# Fitting an antibody to a Cro/CI family transcriptional regulator

How does an antibody grip a surface where greasy and charged groups sit side by side? This largely helical site on a Cro/CI family transcriptional regulator mixes prolines, isoleucines and aromatic rings with acidic side chains. Covering the nonpolar parts is generally favorable, but polar groups that lose their water need new partners.

Target sequence: MDLRTYLDAERGRLVKLAAAIGAHASDLSAWANKKRPVPIPFGWPIERETDGQVRRVDLFSADVIPDIWPELAQRKETA

Starting antibody Fv: VH: QVQLQQSGPDVVRPGVSVKISCKGSGYTFTRYLMHWVKQSHAKSLEWIGVIRPRDGKTKYNQKFKGKAAITVDKSSSTAYLELARLTSEDSAIYYCASINLKDFEVYWGQGTSVTVSS VL: DIVLTQSPATLSVTPGDSVSLSCRASQTIGMYLHWYQQKSHESPRLLIKYARMLASGIPSRFSGSGSGTDFTLSINSVETEDFGMYFCQQSRSRPWTFGAGTKLELK

The predicted pose of the binder on its target:
Amino acid sequence: MDLRTYLDAERGRLVKLAAAIGAHASDLSAWANKKRPVPIPFGWPIERETDGQVRRVDLFSADVIPDIWPELAQRKETA
Amino acid sequence: QVQLQQSGPDVVRPGVSVKISCKGSGYTFTRYLMHWVKQSHAKSLEWIGVIRPRDGKTKYNQKFKGKAAITVDKSSSTAYLELARLTSEDSAIYYCASINLKDFEVYWGQGTSVTVSS
Amino acid sequence: DIVLTQSPATLSVTPGDSVSLSCRASQTIGMYLHWYQQKSHESPRLLIKYARMLASGIPSRFSGSGSGTDFTLSINSVETEDFGMYFCQQSRSRPWTFGAGTKLELK
Repeated sequence: MDLRTYLDAERGRLVKLAAAIGAHASDLSAWANKKRPVPIPFGWPIERETDGQVRRVDLFSADVIPDIWPELAQRKETA
Repeated sequence: QVQLQQSGPDVVRPGVSVKISCKGSGYTFTRYLMHWVKQSHAKSLEWIGVIRPRDGKTKYNQKFKGKAAITVDKSSSTAYLELARLTSEDSAIYYCASINLKDFEVYWGQGTSVTVSS
Repeated sequence: DIVLTQSPATLSVTPGDSVSLSCRASQTIGMYLHWYQQKSHESPRLLIKYARMLASGIPSRFSGSGSGTDFTLSINSVETEDFGMYFCQQSRSRPWTFGAGTKLELK
């Protein structure tokens, strides 16, 4: 799911996720509202701390994924 | 320890080509993207382009299309920058830089000086 | 192309001073801004990545701040080894671009 949808699904998710990934809550809100792009280093932490609900493929475009996470590009259509 | 060893300096005449090498060691060569950067005598830094060593896919700064060609030899962990039809504006220091986008880990070569003399 | 404007061009200081170097982007780049140090006759050295993250092996007297278009590199208590050129570089859009640099020199 997209990041905004995840954050809006429960009260307090913004503050909790920001703390868990080591980001400022204002930055996480700006990422979720697409006012600023998610920095690459937060891609895996967001996926991990949302238990896979917000995936790196939900945060970054398909044309950059192979350059950043080649393991995701190599999976081919297995799902 | 990670090392990027570049080929030695070149002094060349206008109109010829030069090919610069950049050999990587101490890391998994195919896990990093290889970038090339030009530093002119005015100290300005210009991004030339990038190659993905795994499959040789390249992206170039439009300014350097037709001037620069980036290639790689995975078996020797070596990247190459070829500069064509050299003019005095091509006189600069050329750096290779190996960058892991996931963590933004950056390793620089020592630089290669190219001097185009008339 | 995204233009990065660094100011001041030259900053003259005494060791022990604290300083701030500015980088301004011509359009928003989020946190995709990196800072490098380059000493005379050396390759660039990554100091700060993604605007605010200290690169591996870099002393904690270096810090970065900002997002969007306005970015700052701060050096708390400058040491003699810190003199040299400082460049910002954006990785948000191709072509990647650099600022023209700030020279940090002994007063």

All structures and binding outcomes here are computed, and none has been tested by experiment. Antibody residues carry H: for the heavy chain or L: for the light chain, while target residues have no prefix. Numbering is sequential along each chain and follows no antibody scheme. Each variant is made from, and compared with, the best design so far, called the parent.

## Heavy-chain CDR3 and its surroundings

Problem: H:N100, in CDR-H3, has no lasting contact with the target. Does the H:N100R variant hold on more tightly?

Solution: Seemingly yes, by prediction, and it becomes the parent. The arginine finds no steady partner either, so the contacts do not explain the gain.

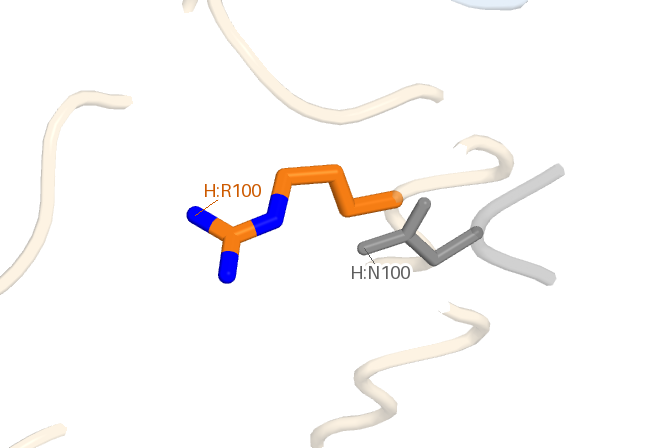
H:N100R, with the old side chain gray and the new one orange; target residues, blue in close-ups, are too distant to be drawn here. In every panel, a dashed line is a polar contact in that particular model; some don't hold up in repeat predictions, and the text doesn't count them.

Problem: H:K102, in the same loop, rests against W69 and forms a salt bridge with E71. Is H:K102E likely to reinforce the interaction?

Solution: Yes, it is predicted to, and the change is kept. The glutamate still touches W69 and now hydrogen-bonds to it. A carboxylate can accept a bond from the tryptophan ring NH, which lysine cannot, and this may outweigh the like charge of nearby E71.

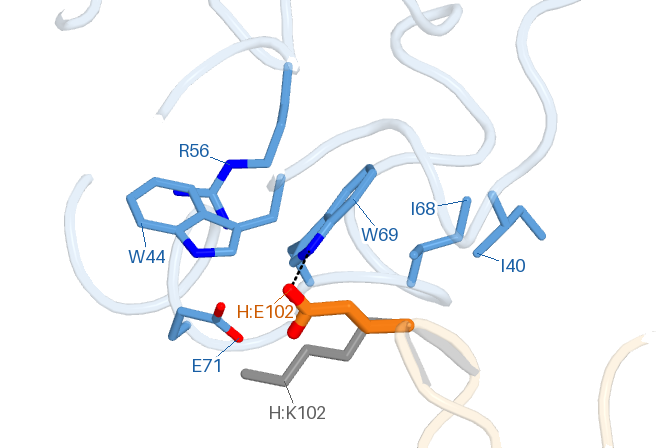
H:K102E among target residues including I68, W69 and E71.

Problem: H:R54 in CDR-H2 grazes P70, E71, A73 and Q74. In CDR-H3, H:L101 lies against D67 and I68, while H:D103 has no steady partner. How would H:R54S, H:L101H and H:D103T together alter engagement?

Solution: They strengthen predicted engagement, and all three carry forward. The serine meets Q74 and the histidine keeps only D67. Elsewhere, H:R100 gains a salt bridge to E71 and H:E102 reaches I68, while L:M31 leaves F42. Removing the aspartate may free H:R100 to pair with the target, but no single change can be credited.

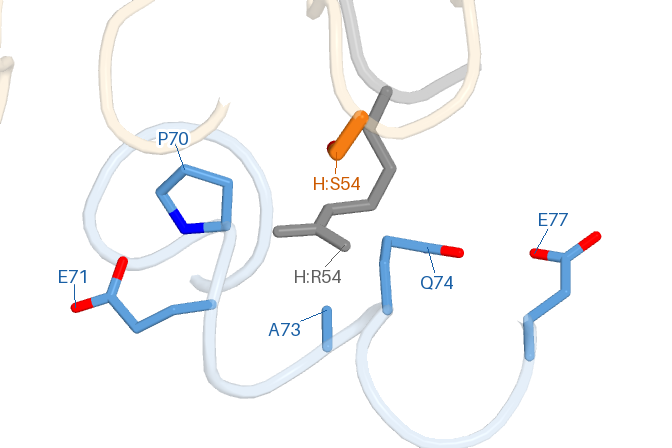
H:R54S with target P70, E71, A73 and Q74.

## CDR1 of each chain

Problem: L:Y32, in CDR-L1, leans on I40 and hydrogen-bonds to its backbone. Which binds more strongly, L:Y32F or the parent?

Solution: The parent, by a wide predicted margin. Phenylalanine still touches I40 but lacks the hydroxyl for the hydrogen bond, and L:M31 loses contact with P41. That bond probably holds the loop in register.

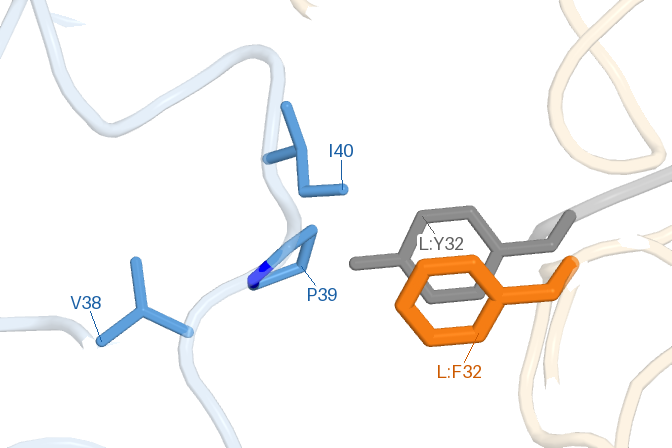
L:Y32F beside target V38, P39 and I40.

Problem: H:L33, in CDR-H1, sits against D67. Is H:L33Y a better binder, a worse one, or equivalent?

Solution: It is predicted to be far worse, so leucine stays. The tyrosine touches D67 and P70 and bonds to the P66 backbone, while H:R52 and H:H101 also gain backbone hydrogen bonds. However, H:R52 loses its salt bridge to D67 and its packing against P66, and H:S54 leaves Q74. The larger ring seems to disturb interactions worth more than those it adds.

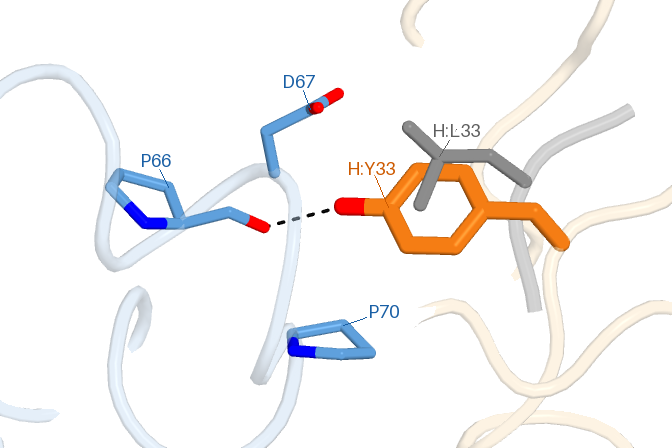
H:L33Y with target P66, D67 and P70.

Problem: L:Y32 offers I40 both packing and a backbone hydrogen bond. Does the L:Y32L variant grip more tightly?

Solution: Seemingly not; its predicted grip loosens sharply, and the parent stands. No reliable binding arrangement emerges. Leucine has neither ring nor hydroxyl, which suggests that hydrophobicity alone is insufficient here.

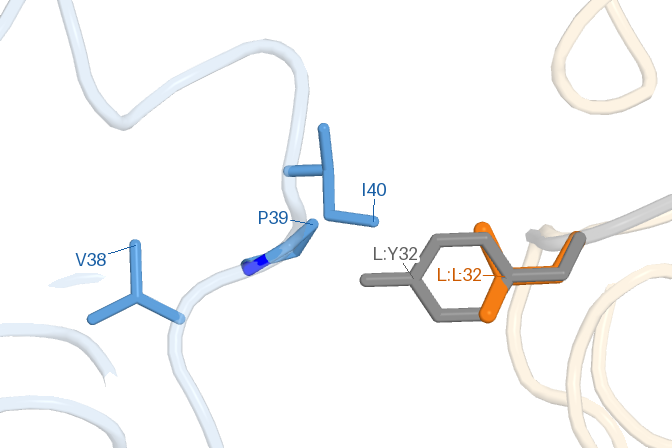
L:Y32L, overlaid on the parent's pose, with target V38, P39 and I40.

## Polar positions in heavy-chain CDR2 and CDR3

Problem: H:S54 touches Q74, its neighbor H:D55 has no steady contact, and H:E102 touches I68 and bonds to W69. Are H:S54N, H:D55K and H:E102R together likely to reinforce the interaction?

Solution: No, they are predicted to undermine it badly and are dropped. The antibody cannot be placed with confidence. Arginine cannot replace glutamate as an acceptor for W69, a plausible cause, though the other changes may contribute.

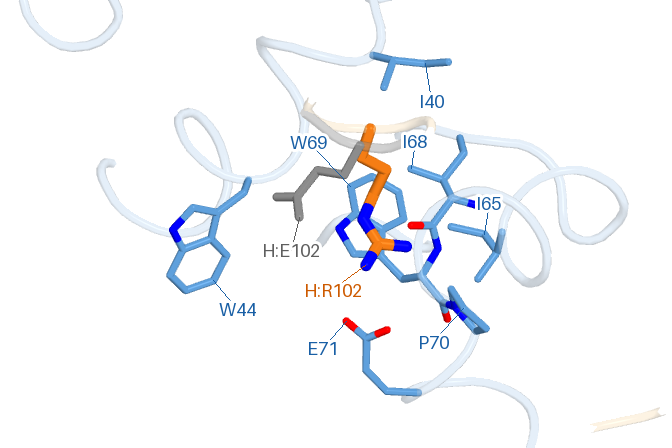
H:E102R, overlaid on the parent's pose, near target I68, W69 and E71.

Problem: H:R100 forms a salt bridge with E71 in the parent. How would H:R100S affect engagement?

Solution: It greatly weakens predicted engagement, so arginine stays. The modelled complex is too uncertain to read contacts from, but a short, neutral serine presumably leaves E71 without its partner.

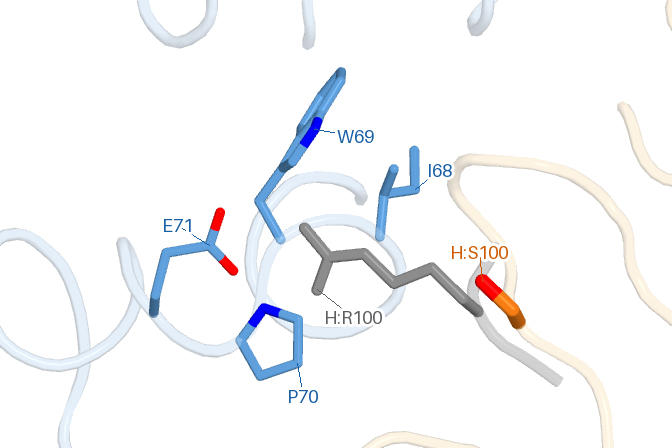
H:R100S with target I68, W69, P70 and E71.

Problem: H:D55 makes no persistent contact with the target. Is H:D55E better, worse, or equivalent?

Solution: About equivalent in prediction, so the parent remains. The glutamate also finds no partner, although H:R52 gains a hydrogen bond to the P66 backbone. Lengthening an unengaged side chain while keeping its charge probably matters little.

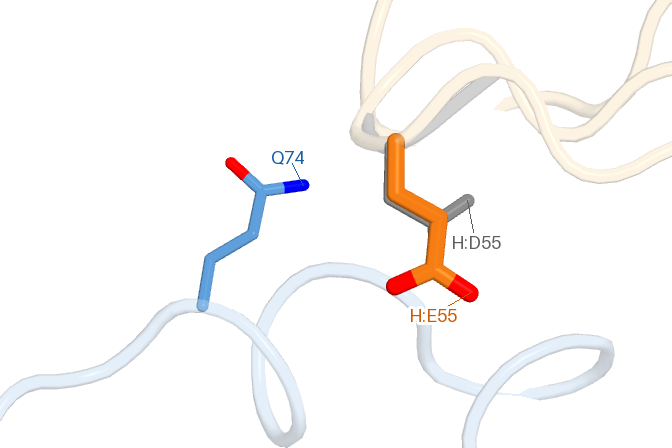
H:D55E near target Q74.

## Light-chain tyrosines and the heavy-chain loops

Problem: H:T30 in CDR-H1 brushes P70, L:Y32 bonds to the I40 backbone, and L:Y50 in CDR-L2 rests on P41. Which binds more strongly, the parent or a variant with H:T30I, L:Y32W and L:Y50F?

Solution: The parent is predicted to be much stronger, and the variant has no trustworthy placement. Losing the L:Y32 hydroxyl would fit the earlier results, but the three effects cannot be separated.

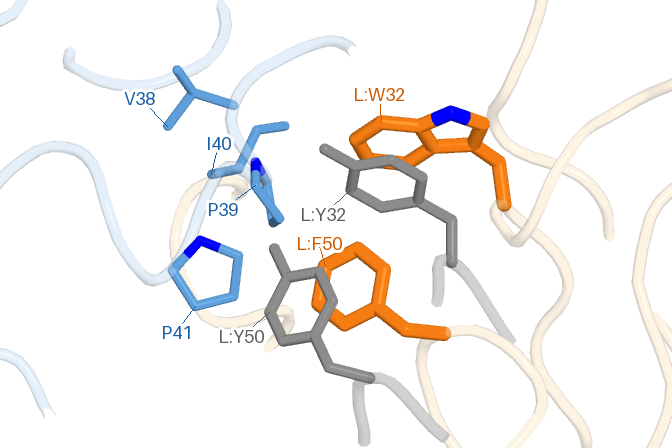
L:Y32W and L:Y50F with target V38, P39, I40 and P41.

Problem: H:S54 lies against Q74. Does the H:S54A variant hold the target more tightly?

Solution: Seemingly not; its predicted grip stays similar, and serine is retained. Alanine keeps the Q74 contact, and H:R52 adds packing against D67. The serine hydroxyl appears dispensable.

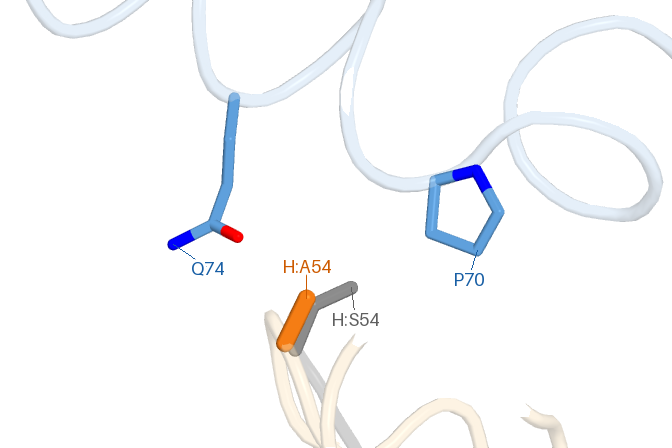
H:S54A beside target P70 and Q74.

Problem: H:R100 pairs its charge with E71. Is H:R100L likely to reinforce the interaction?

Solution: No, the modelled interaction is severely undermined, and the change is discarded. Leucine makes no steady contact, and H:S54 loses Q74. Together with the serine result, this suggests that the position needs charge and reach, which nonpolar bulk cannot supply.

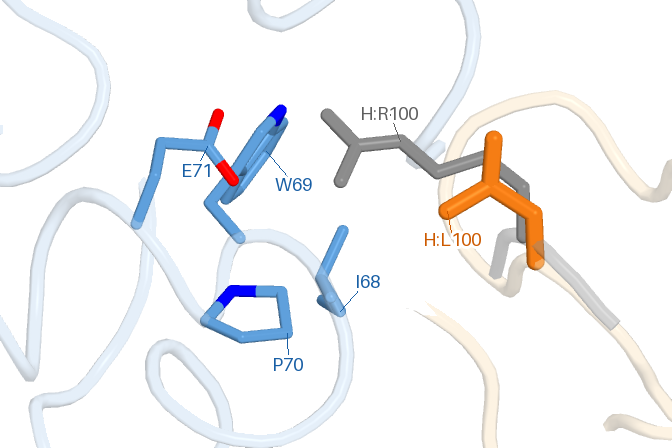
H:R100L with target I68, W69, P70 and E71.

Problem: H:R100 pairs with E71, H:E102 contacts I68 and W69, and L:Y32 holds I40. How would H:R100Y, H:E102L and L:Y32S together alter engagement?

Solution: They weaken predicted engagement drastically, and none is kept. No dependable complex emerges. The likely cost is the removal of groups that make a salt bridge and two hydrogen bonds, though each one's share is unknown.

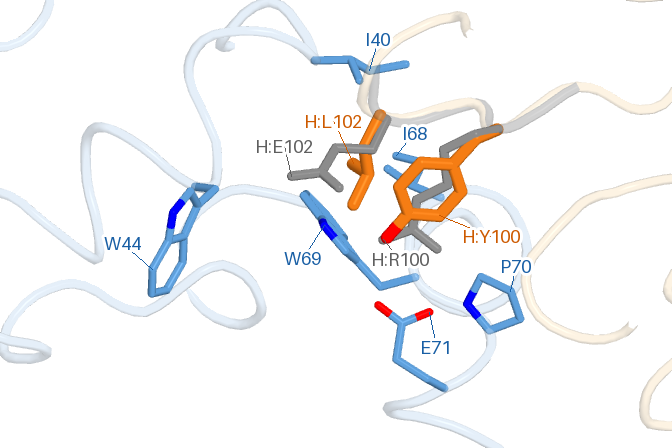
H:E102L and H:R100Y, overlaid on the parent's pose, near target I68, W69 and E71.

Problem: The small H:S54 touches Q74. Which binds more strongly, H:S54F or the parent?

Solution: Neither; they look equivalent in prediction, so the parent stays. The ring trades Q74 for P66, P70 and A73, and H:R52 adds packing against D67. This position seems to have room for bulk without rewarding it.

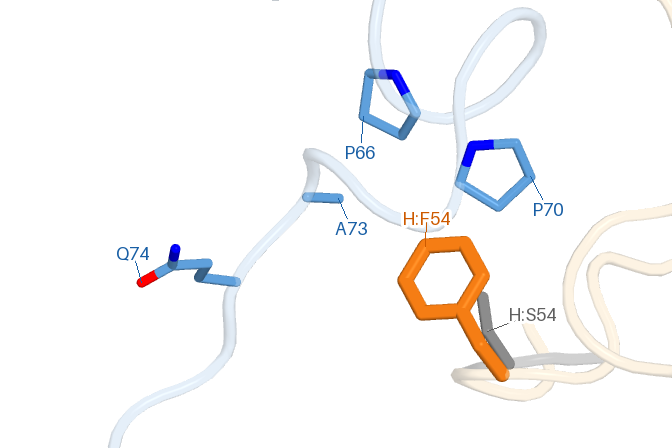
H:S54F with target P66, P70, A73 and Q74.

Problem: H:L33 touches D67, H:D55 has no regular partner, and H:R100 pairs with E71. Do H:L33G, H:D55W and H:R100W make a better, worse, or equivalent binder?

Solution: A far worse one, by prediction, and it is set aside. Its position on the target is uncertain. Losing the E71 salt bridge could be enough, and glycine may also leave a gap beside D67, but neither effect is isolated.

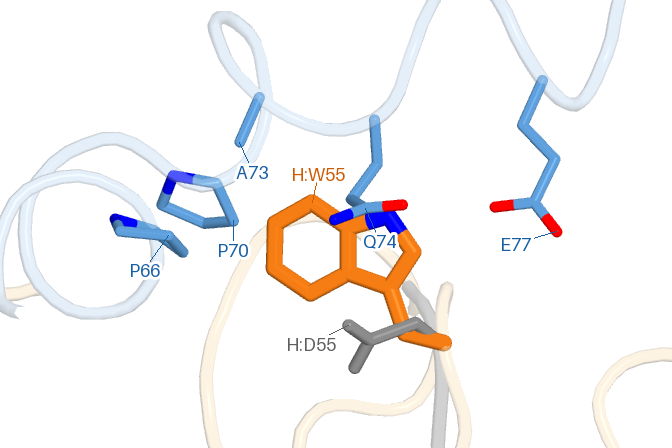
H:D55W, overlaid on the parent's pose, near target P70, A73 and Q74.

Problem: H:T30 skims P70, H:S54 meets Q74, and H:E102 lies against I68 and W69, bonding to the latter. Does a variant with H:T30P, H:S54T and H:E102D grip more tightly?

Solution: Seemingly not; its predicted grip loosens, and the parent is retained. Proline touches E71 and Q74, threonine keeps Q74, and aspartate keeps the W69 bond but loses I68. H:L33 shifts from D67 to P70, and H:R52 and H:H101 gain backbone hydrogen bonds, while H:R100 loses its salt bridge to E71. That loss and the shorter acid may account for the decline, though no one change can be blamed.

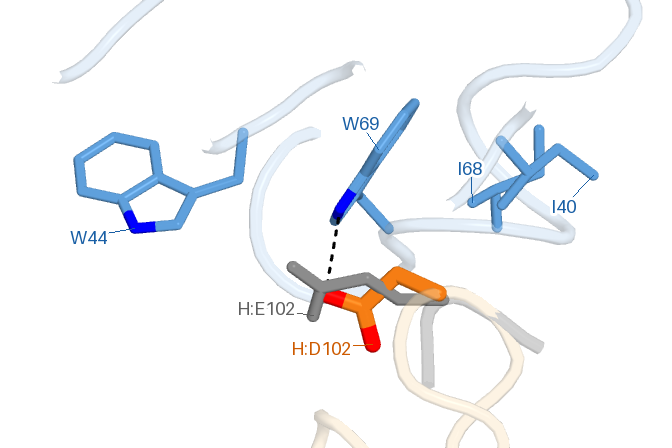
H:E102D with target I40, W44, I68 and W69.

## The assembled interface

The best design carries H:R54S, H:N100R, H:L101H, H:K102E and H:D103T, with the light chain unchanged. It is predicted to bind far better than the starting antibody, and its interface is modelled with confidence.

Final sequence: VH: QVQLQQSGPDVVRPGVSVKISCKGSGYTFTRYLMHWVKQSHAKSLEWIGVIRPSDGKTKYNQKFKGKAAITVDKSSSTAYLELARLTSEDSAIYYCASIRHETFEVYWGQGTSVTVSS VL: DIVLTQSPATLSVTPGDSVSLSCRASQTIGMYLHWYQQKSHESPRLLIKYARMLASGIPSRFSGSGSGTDFTLSINSVETEDFGMYFCQQSRSRPWTFGAGTKLELK

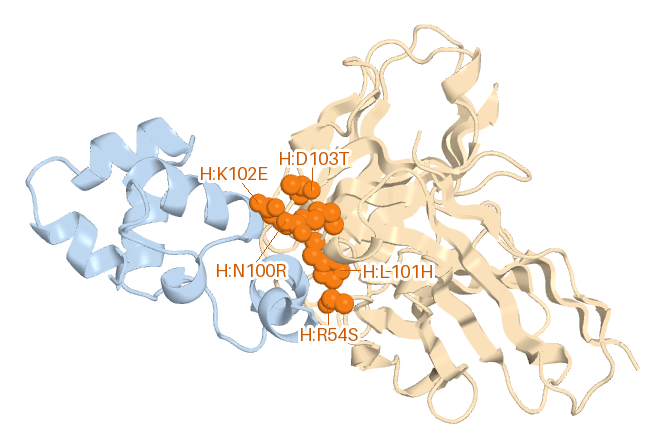
The whole final complex, with the target pale blue, the antibody pale orange and side chains that differ from the start as orange spheres.

## What this target wants from a binder

On the stretch from P39 to P41, the predictions favor tyrosine at L:32, whose ring meets I40 while its hydroxyl bonds to the backbone. L:M31, L:Y50 and L:M53 cover the neighboring prolines, although none is tested alone.

On the stretch from D67 to E71, they favor arginine at H:100 to pair with E71, and glutamate at H:102 to bond to W69 while reaching I68. D67 takes salt bridges from H:R52 and H:K59 and packs against H:H101 and H:L33, where leucine fares much better than tyrosine. There is more freedom at H:54, which accepts serine, alanine or phenylalanine, and at H:55, which accepts either acid.

The predictions argue against removing the L:Y32 hydroxyl, putting a neutral side chain at H:100, or crowding D67 with a large ring at H:33. They also caution against trading a salt bridge to D67 or E71 for extra contacts elsewhere.